# Reading a Binder's Interface, One Mutation at a Time

The target is the PPC domain-containing protein from a Marinimicrobia bacterium.

Target sequence: MKPKQIESLISIGKMNYKINGTTVLLSLEPNELINKTIQSIFVKEKLNFGWISGLGAVKNIELGYYDLESKTYIKKIFKDDYELLSFSGNVTFVKGDYFIHSHVVISDRKFNCFGGHLFDATISAAGEFKITLKNTKIMRKFSNEIGLNLWCDIK

Starting binder sequence: SEEDEEPLDYGEAYMNLQRFRNYVKNYGDELDLEDWQKILKGAEKILRNFRAGIKEKGKITPEDRRLIREIKELIEYLKRQVREAKEKEAAS

Here is the predicted structure of the unmutated complex.
Amino acid sequence: MKPKQIESLISIGKMNYKINGTTVLLSLEPNELINKTIQSIFVKEKLNFGWISGLGAVKNIELGYYDLESKTYIKKIFKDDYELLSFSGNVTFVKGDYFIHSHVVISDRKFNCFGGHLFDATISAAGEFKITLKNTKIMRKFSNEIGLNLWCDIK
Amino acid sequence: SEEDEEPLDYGEAYMNLQRFRNYVKNYGDELDLEDWQKILKGAEKILRNFRAGIKEKGKITPEDRRLIREIKELIEYLKRQVREAKEKEAAS
Repeated sequence: MKPKQIESLISIGKMNYKINGTTVLLSLEPNELINKTIQSIFVKEKLNFGWISGLGAVKNIELGYYDLESKTYIKKIFKDDYELLSFSGNVTFVKGDYFIHSHVVISDRKFNCFGGHLFDATISAAGEFKITLKNTKIMRKFSNEIGLNLWCDIK
Repeated sequence: SEEDEEPLDYGEAYMNLQRFRNYVKNYGDELDLEDWQKILKGAEKILRNFRAGIKEKGKITPEDRRLIREIKELIEYLKRQVREAKEKEAAS
């Protein structure tokens, strides 16, 4: 039976990260959401662009595969505990809002691997992330041809 | 300042709101009355501490007002869950 982790939840706290120059080191605790927490850091620190890598232990992972023909995501929720083997993502802007774009690889207890576009995931034990910052804004614009918000005008 | 009060800025309040929403989504069916009461008290603390943070910075933004509304919506939902849990215990 998994612990409810309620005492960790109700201990209202601050985000656990450190910025040194152009590097952010982020430590996520149980029940924190990866993408939403990264977004909160960018809002708080008024950051522009970041490239993200990370690893940890996750649960309730929503993955997608973008079907170019239908221009929709095939989605799947992985509810059990998984290893987060690889997280690769970046933070950009869509119409003035931060947008977290990330792909992951997760593995189950039998070491089968699954991967895809990440909508978000819950940290089950720990998550450790590095964000490499750059003081430039990269915007995304919707592409009617592709059906996604794509990087535009990299200068 | 009061012992329970630790001001939260917008990003911190937003993150705690999402943690509470995510927890309830994941564990809601497993919670008893005591659990719901603890969560409600925690959500009320988020609101108090966020308001303290707004007072400390000296201005309120439209985004702050939206976040207050979202936290209040969570609190009202949690109050309903506490009521339902009390009724369930009284019926058993």

Every structure and binding outcome below is computed, a model's prediction and not a laboratory measurement.

## The middle of helix 1

Step 1 takes the starting design as the parent, the best design so far, and makes the mutation R19D in helix 1. The interaction between the target and the R19D variant is predicted to suffer badly, so the parent stays. In the parent, the Arg19 side chain hydrogen-bonds to the backbone of the target's Ser8 and Leu9 and lies against the target's Leu9 and Glu32. The model finds no reliable pose for Asp19. A likely reason is charge: Asp brings a negative group towards the target's Glu32, where Arg was positive.

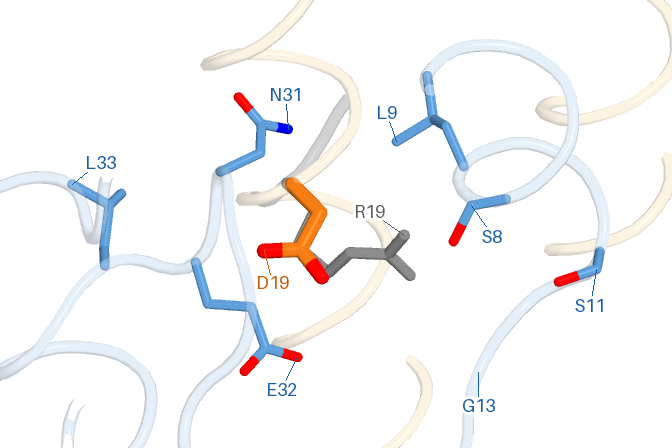
Close-up of R19D, with the old side chain in gray, the new one in orange and target residues including Ser8, Leu9 and Glu32 in blue. These views use one predicted model apiece and draw its polar contacts as dashes; some don't hold up in repeat predictions, and the text doesn't count them.

Step 2 combines L8M in the loop before helix 1 with F20A and N26D in the helix. Carrying all three, the binder is predicted to bind far worse than the parent, which is kept. Leu8 makes only glancing contact with the target, but Phe20 covers the target's Leu9, Ile10 and Ile12, and Asn26 hydrogen-bonds to the target's Asn60. The variant has no dependable pose. Ala is much smaller than Phe, so lost nonpolar contact may contribute, but the three mutations are not separated.

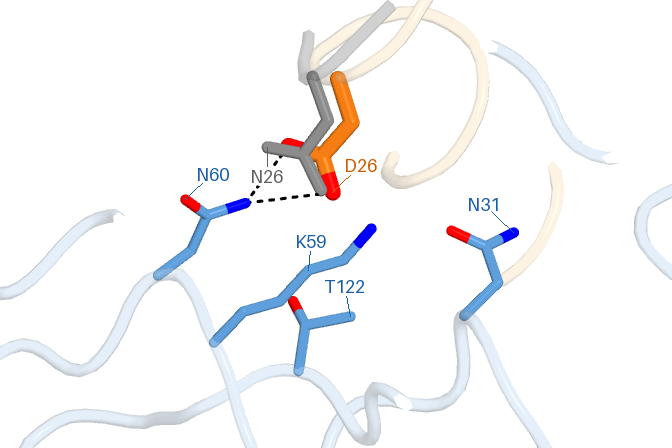
Close-up of N26D, with the target's Asn31, Lys59, Asn60 and Thr122.

Step 3 returns to position 19 with R19K. Provided R19K is present, the binder's hold on the target is predicted to stay about the same, and the parent is not replaced. Lys19 still lies against the target's Leu9 and Glu32 and forms a salt bridge with that Glu32, while its backbone hydrogen-bonds to the target's Asn31. The binder's Asn22 also gains a side-chain hydrogen bond to the backbone of Asn31. Lys probably substitutes well because it is also long and positively charged.

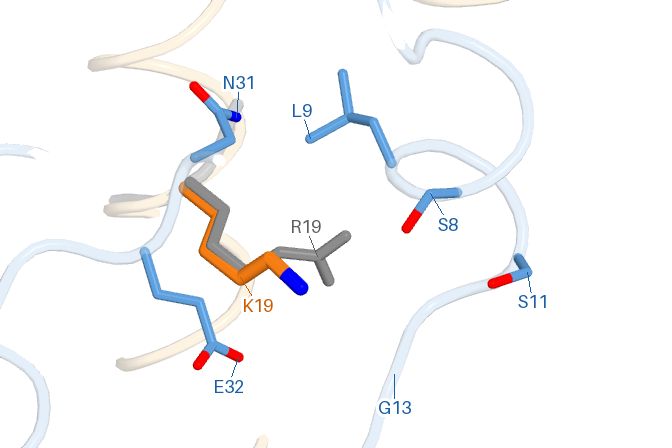
Close-up of R19K in the starting design, with the target's Ser8, Leu9, Asn31 and Glu32.

Step 4 tries R19S. Swapped into the parent, this change is predicted to impair binding, and it is dropped. Ser19 keeps none of Arg19's side-chain contacts; what remains is a hydrogen bond from its backbone to the target's Asn31. Ser is probably too short, and it has no charge to offer Glu32.

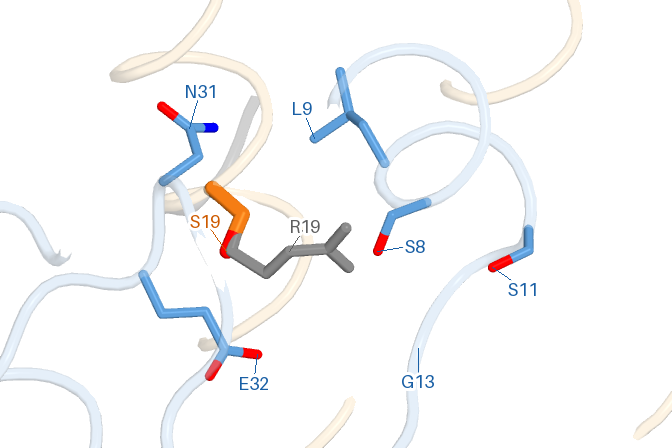
Close-up of R19S, with the target's Ser8, Leu9, Asn31 and Glu32.

Step 5 tries R19L. Once assessed, the R19L binder is predicted to underperform the parent, which remains in place. Leu19 still rests on the target's Glu32, and its backbone hydrogen-bonds to Asn31, but the side-chain hydrogen bonds to Ser8 and Leu9 are gone. New contacts appear elsewhere, including the binder's Leu8 on the target's Ile12, without rescuing the prediction. The likely problem is polarity: Leu has bulk, but neither charge nor hydrogen-bonding groups.

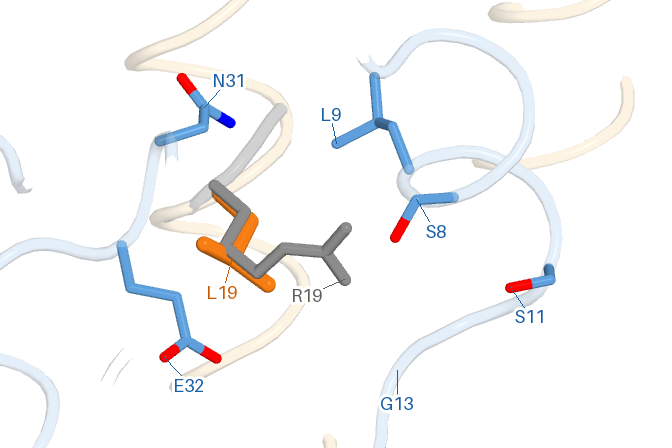
Close-up of R19L, with the target's Ser8, Leu9, Asn31 and Glu32.

Step 6 moves one helical turn along, to Y23E. The annotation for Y23E reads: probably a much worse binder. The parent carries on. Tyr23 hydrogen-bonds through its side chain to the backbone of the target's Lys4 and covers the target's Ile6, Leu9 and Asn31. With Glu23 the model settles on no trustworthy pose. Replacing an aromatic ring with a charged group probably suits the nonpolar Ile6 and Leu9 poorly.

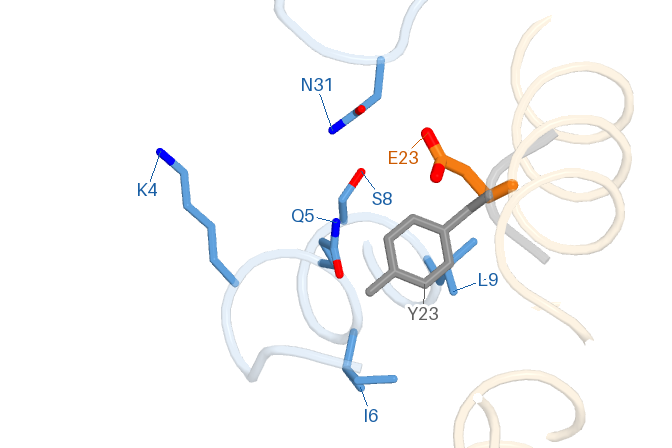
Close-up of Y23E, with the target's Lys4, Ile6, Leu9 and Asn31.

Step 7 joins Y23E to N26L, also in helix 1, and I46S in helix 2. The interaction between the target and this triple variant is predicted to suffer greatly, and the parent is retained. Asn26 bonds to the target's Asn60, and Ile46 lies on the target's Ile12; again, no pose can be relied on. Y23E alone is already predicted to be very harmful, so it probably contributes here, and this step cannot judge N26L or I46S.

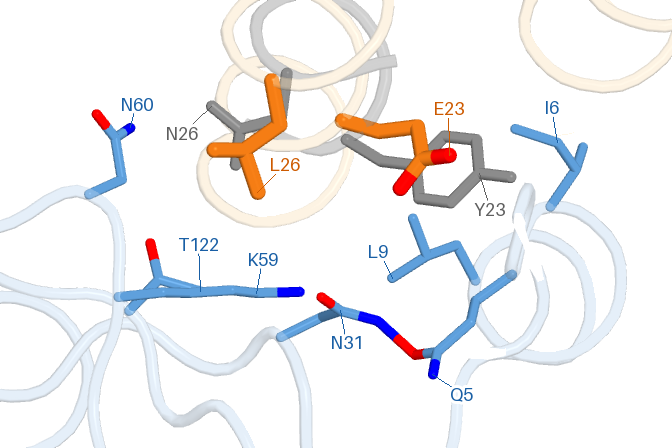
Close-up of Y23E and N26L, with the target's Ile6, Leu9, Asn31 and Asn60.

## Helix 2 against the target's Ile12

Step 8 is I46V. Carrying it, the binder is predicted to bind worse than the parent, so Ile46 stays. Val46 still touches the target's Ile12, and the binder's Met15 gains contact with the target's Gly13 and Lys14. However, the binder's Arg19 and Phe20 both lose their contact with the target's Leu9, and Glu6 loses Lys14. Val is slightly smaller than Ile, which may loosen the fit, though the contacts do not prove it.

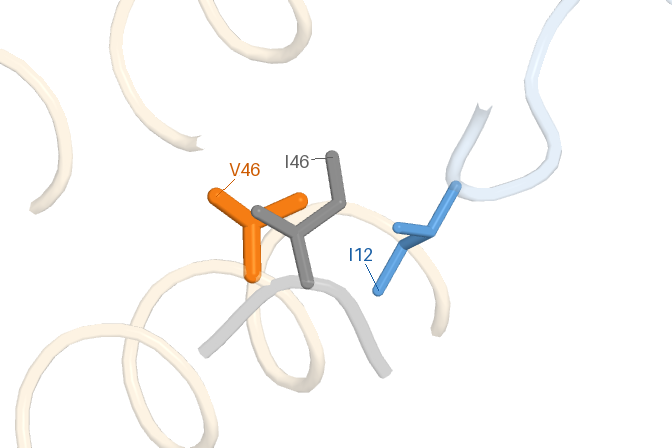
Close-up of I46V, with the target's Ile12.

## From the loop to the far end of helix 1

Step 9 groups E6T in the loop with Y23F and Y27W in helix 1. Provided all three are present, the binder's hold on the target is predicted to loosen, and the parent is kept. Glu6 lies against the target's Lys14, Tyr23 makes the contacts described above, and Tyr27 hydrogen-bonds to the target's Lys59. No pose is firm enough to show what replaces them. Phe lacks Tyr's hydroxyl, so a lost hydrogen bond at position 23 may matter, but the shares cannot be divided.

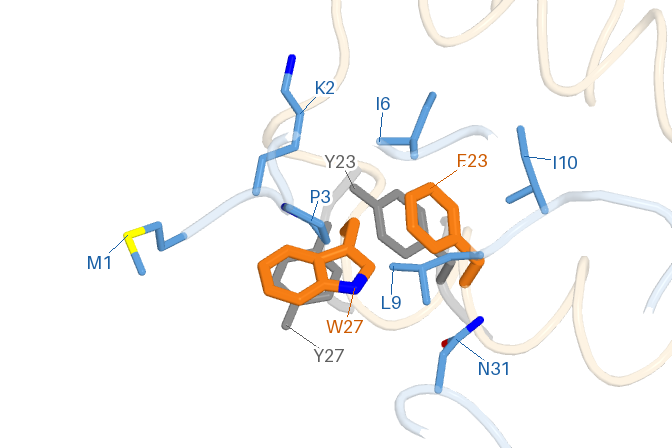
Close-up of Y23F and Y27W, with the target's Lys2, Ile6, Leu9 and Asn31.

Step 10 is N26F. Swapped into the parent, this change is predicted to boost binding strongly, and the N26F design becomes the new parent. Asn26 had a single hydrogen bond to the target's Asn60. Phe26 instead lies across the target's Asn60, Ile77 and Lys79, and the binder's Ile39 gains contact with Leu9. The large aromatic ring probably covers more of the target than the small polar side chain did.

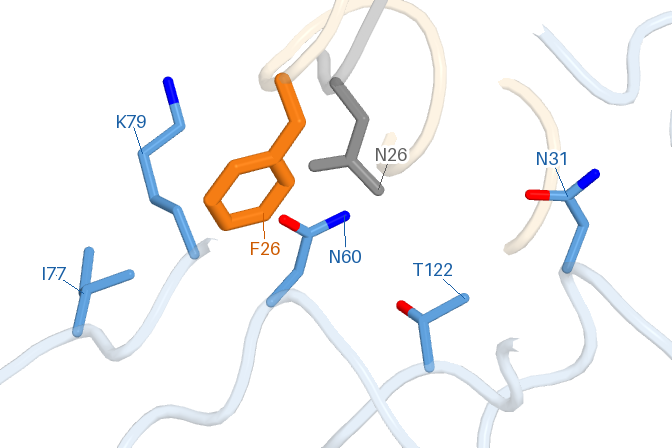
Close-up of N26F, with the target's Asn60, Ile77 and Lys79.

## Loop, helix 1 and helix 2 together

Step 11 adds L8Q in the loop, N16S in helix 1 and K38E in helix 2 to the new parent. Once assessed, this binder is predicted to fall far short of the parent, which is unchanged. Lys38 had a salt bridge with the target's Glu7; Glu38 only lies on Ile6. Ser16 loses Asn16's side-chain hydrogen bond to the backbone of Gly13, and Gln8 makes only slight contact with Ile10. The whole pose shifts, and Asp9 loses its salt bridge with the target's Lys44. Placing Glu38 near the target's Glu7 probably hurts, but no single mutation can be blamed.

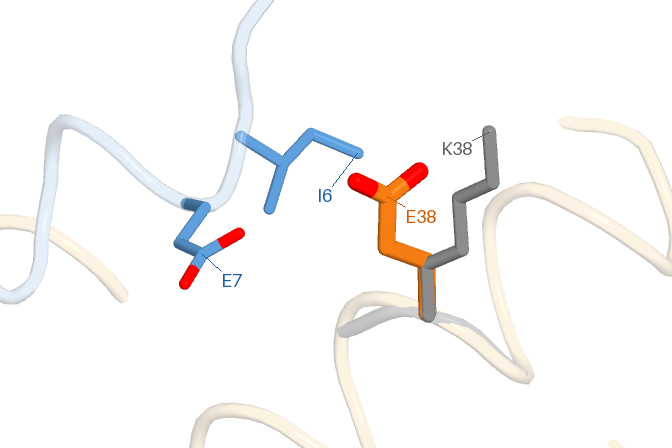
Close-up of K38E, with the old binder laid onto the new pose beside the target's Ile6 and Glu7.

## The first half of helix 1

Step 12 repeats R19K, now alongside Phe26. The annotation for R19K here reads: probably a neutral change. The parent keeps Arg19. Lys19 lies on the target's Leu9, Asn31 and Glu32, as Arg19 does, and its side chain hydrogen-bonds to the backbone of Leu9 and Ser11. As before, the shared length and positive charge probably explain the match.

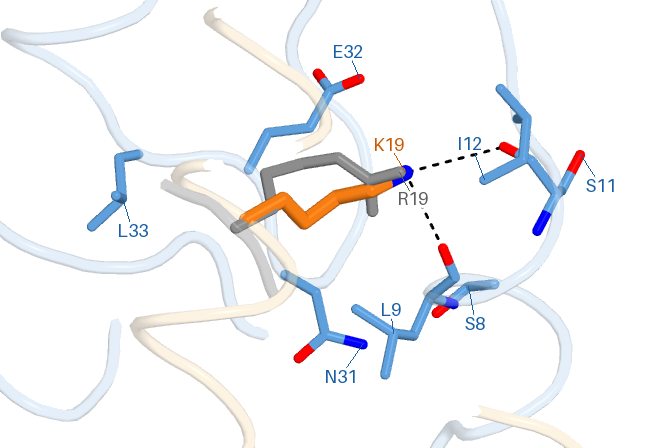
Close-up of R19K alongside Phe26, with the target's Leu9, Ser11, Asn31 and Glu32.

Step 13 combines R19K with E12D and M15V, all in helix 1. The interaction between the target and this triple variant is predicted to benefit, and it becomes the new parent. Glu12 had a salt bridge with the target's Lys44; Asp12 gives that up, but its side chain hydrogen-bonds to the backbone of the target's Met15. The binder's Met15 made only loose contacts, whereas Val15 sits firmly on the target's Met15 and Thr37. Some contacts elsewhere are lost, including Tyr27's bond to Lys59. Since R19K alone looks neutral, the gain probably involves E12D, M15V or the combination, and nothing here separates them.

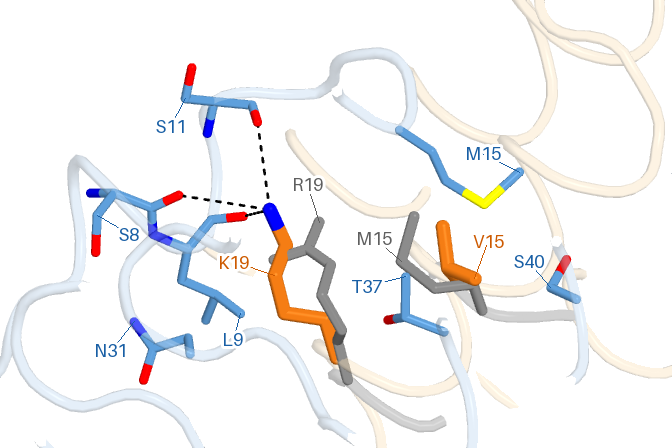
Close-up of R19K and M15V, with the target's Leu9, Met15, Asn31 and Thr37.

Step 14 is Q18E. Carrying it, the binder is predicted to bind about as well as the parent, so Gln18 stays. Gln18 lies on the target's Lys36; Glu18 does too, and adds a salt bridge. The contacts do not explain why this extra charge pairing brings no predicted gain.

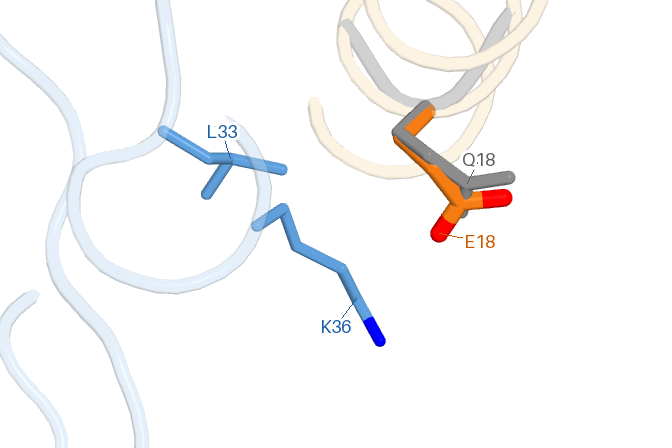
Close-up of Q18E, with the target's Leu33 and Lys36.

## Helices 2 and 3, and the start of helix 1

Step 15 pairs N49M in helix 2 with E63D and R69K in helix 3. Provided all three are present, the binder's hold on the target is predicted to remain about the same, and the parent stands. Met49 turns Asn49's slight touch on the target's Ile12 into fuller contact. Positions 63 and 69 have no lasting contact with the target before or after, and both keep their charge, so little change there is unsurprising.

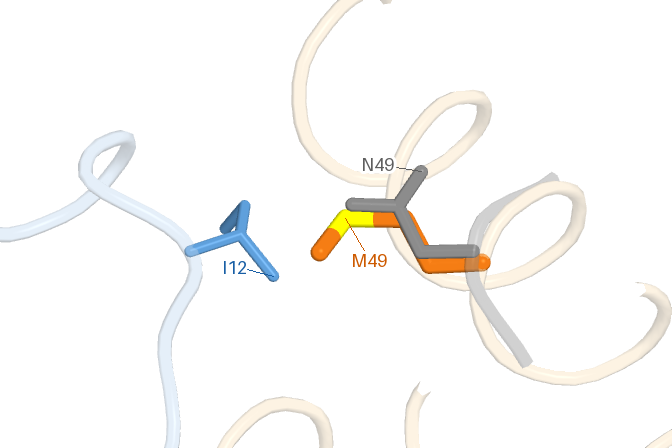
Close-up of N49M, with the target's Ile12.

Step 16 is G11A, near the start of helix 1. Swapped into the parent, this change is predicted to leave binding about the same, and Gly11 is kept. Gly11 hydrogen-bonds through its backbone to the target's Ser40. Ala11 loses that bond but lies on the target's Lys44, and one contact may offset the other.

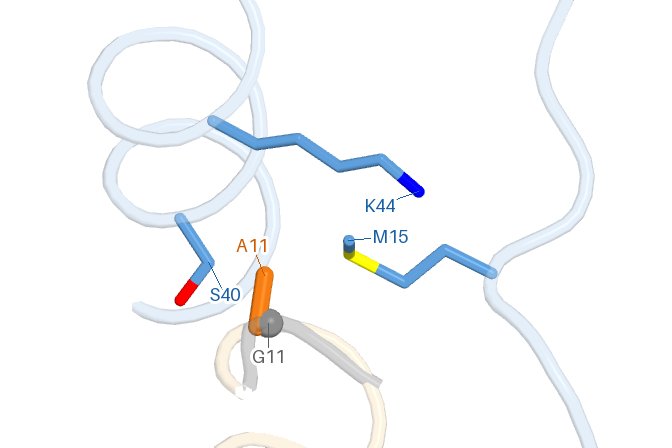
Close-up of G11A, with the target's Met15, Ser40 and Lys44.

The best design overall is therefore the parent from step 13, which carries E12D, M15V, R19K and N26F. It is predicted to bind far better than the starting design.

Final binder sequence: SEEDEEPLDYGDAYVNLQKFRNYVKFYGDELDLEDWQKILKGAEKILRNFRAGIKEKGKITPEDRRLIREIKELIEYLKRQVREAKEKEAAS

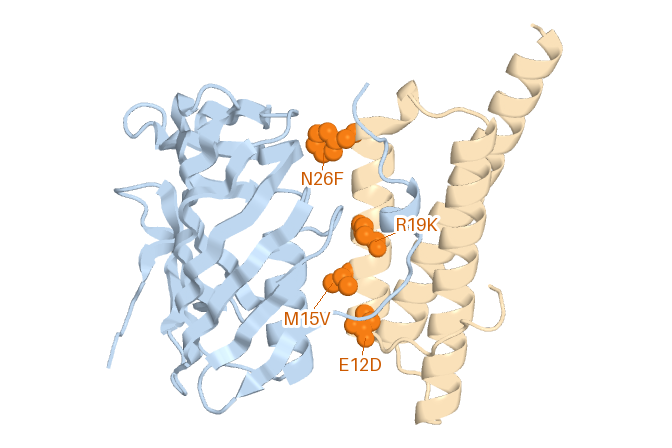
The whole final complex, with the target in pale blue, the binder in pale orange and the side chains that differ from the start as orange spheres.

## What this target wants from a binder

The predictions favor a helix 1 that carries most of the interface, with helix 2 supporting it. Position 26 offers the clearest lesson: a large aromatic side chain, Phe, is favored over Asn against the target's Asn60, Ile77 and Lys79. Asp and Leu were tried there only in groups, so their own effects remain open.

Position 19 calls for a long, positively charged side chain near the target's Glu32. Arg and Lys look interchangeable, Ser and Leu look worse, and Asp looks worst. Position 23 favors Tyr, and Glu should be avoided; Phe remains uncertain because it was tested only with other mutations.

In helix 2, Ile46 is favored over the slightly smaller Val against the target's Ile12. Keeping Phe20 on the nonpolar Leu9, Ile10 and Ile12, and Lys38 beside Glu7, is sensible, but their replacements were tested only in groups. Asp12 and Val15 are favored together with Lys19, without separate credit. Positions 11 and 18 tolerate the single changes tried, and a new contact or salt bridge does not by itself promise a better predicted binder.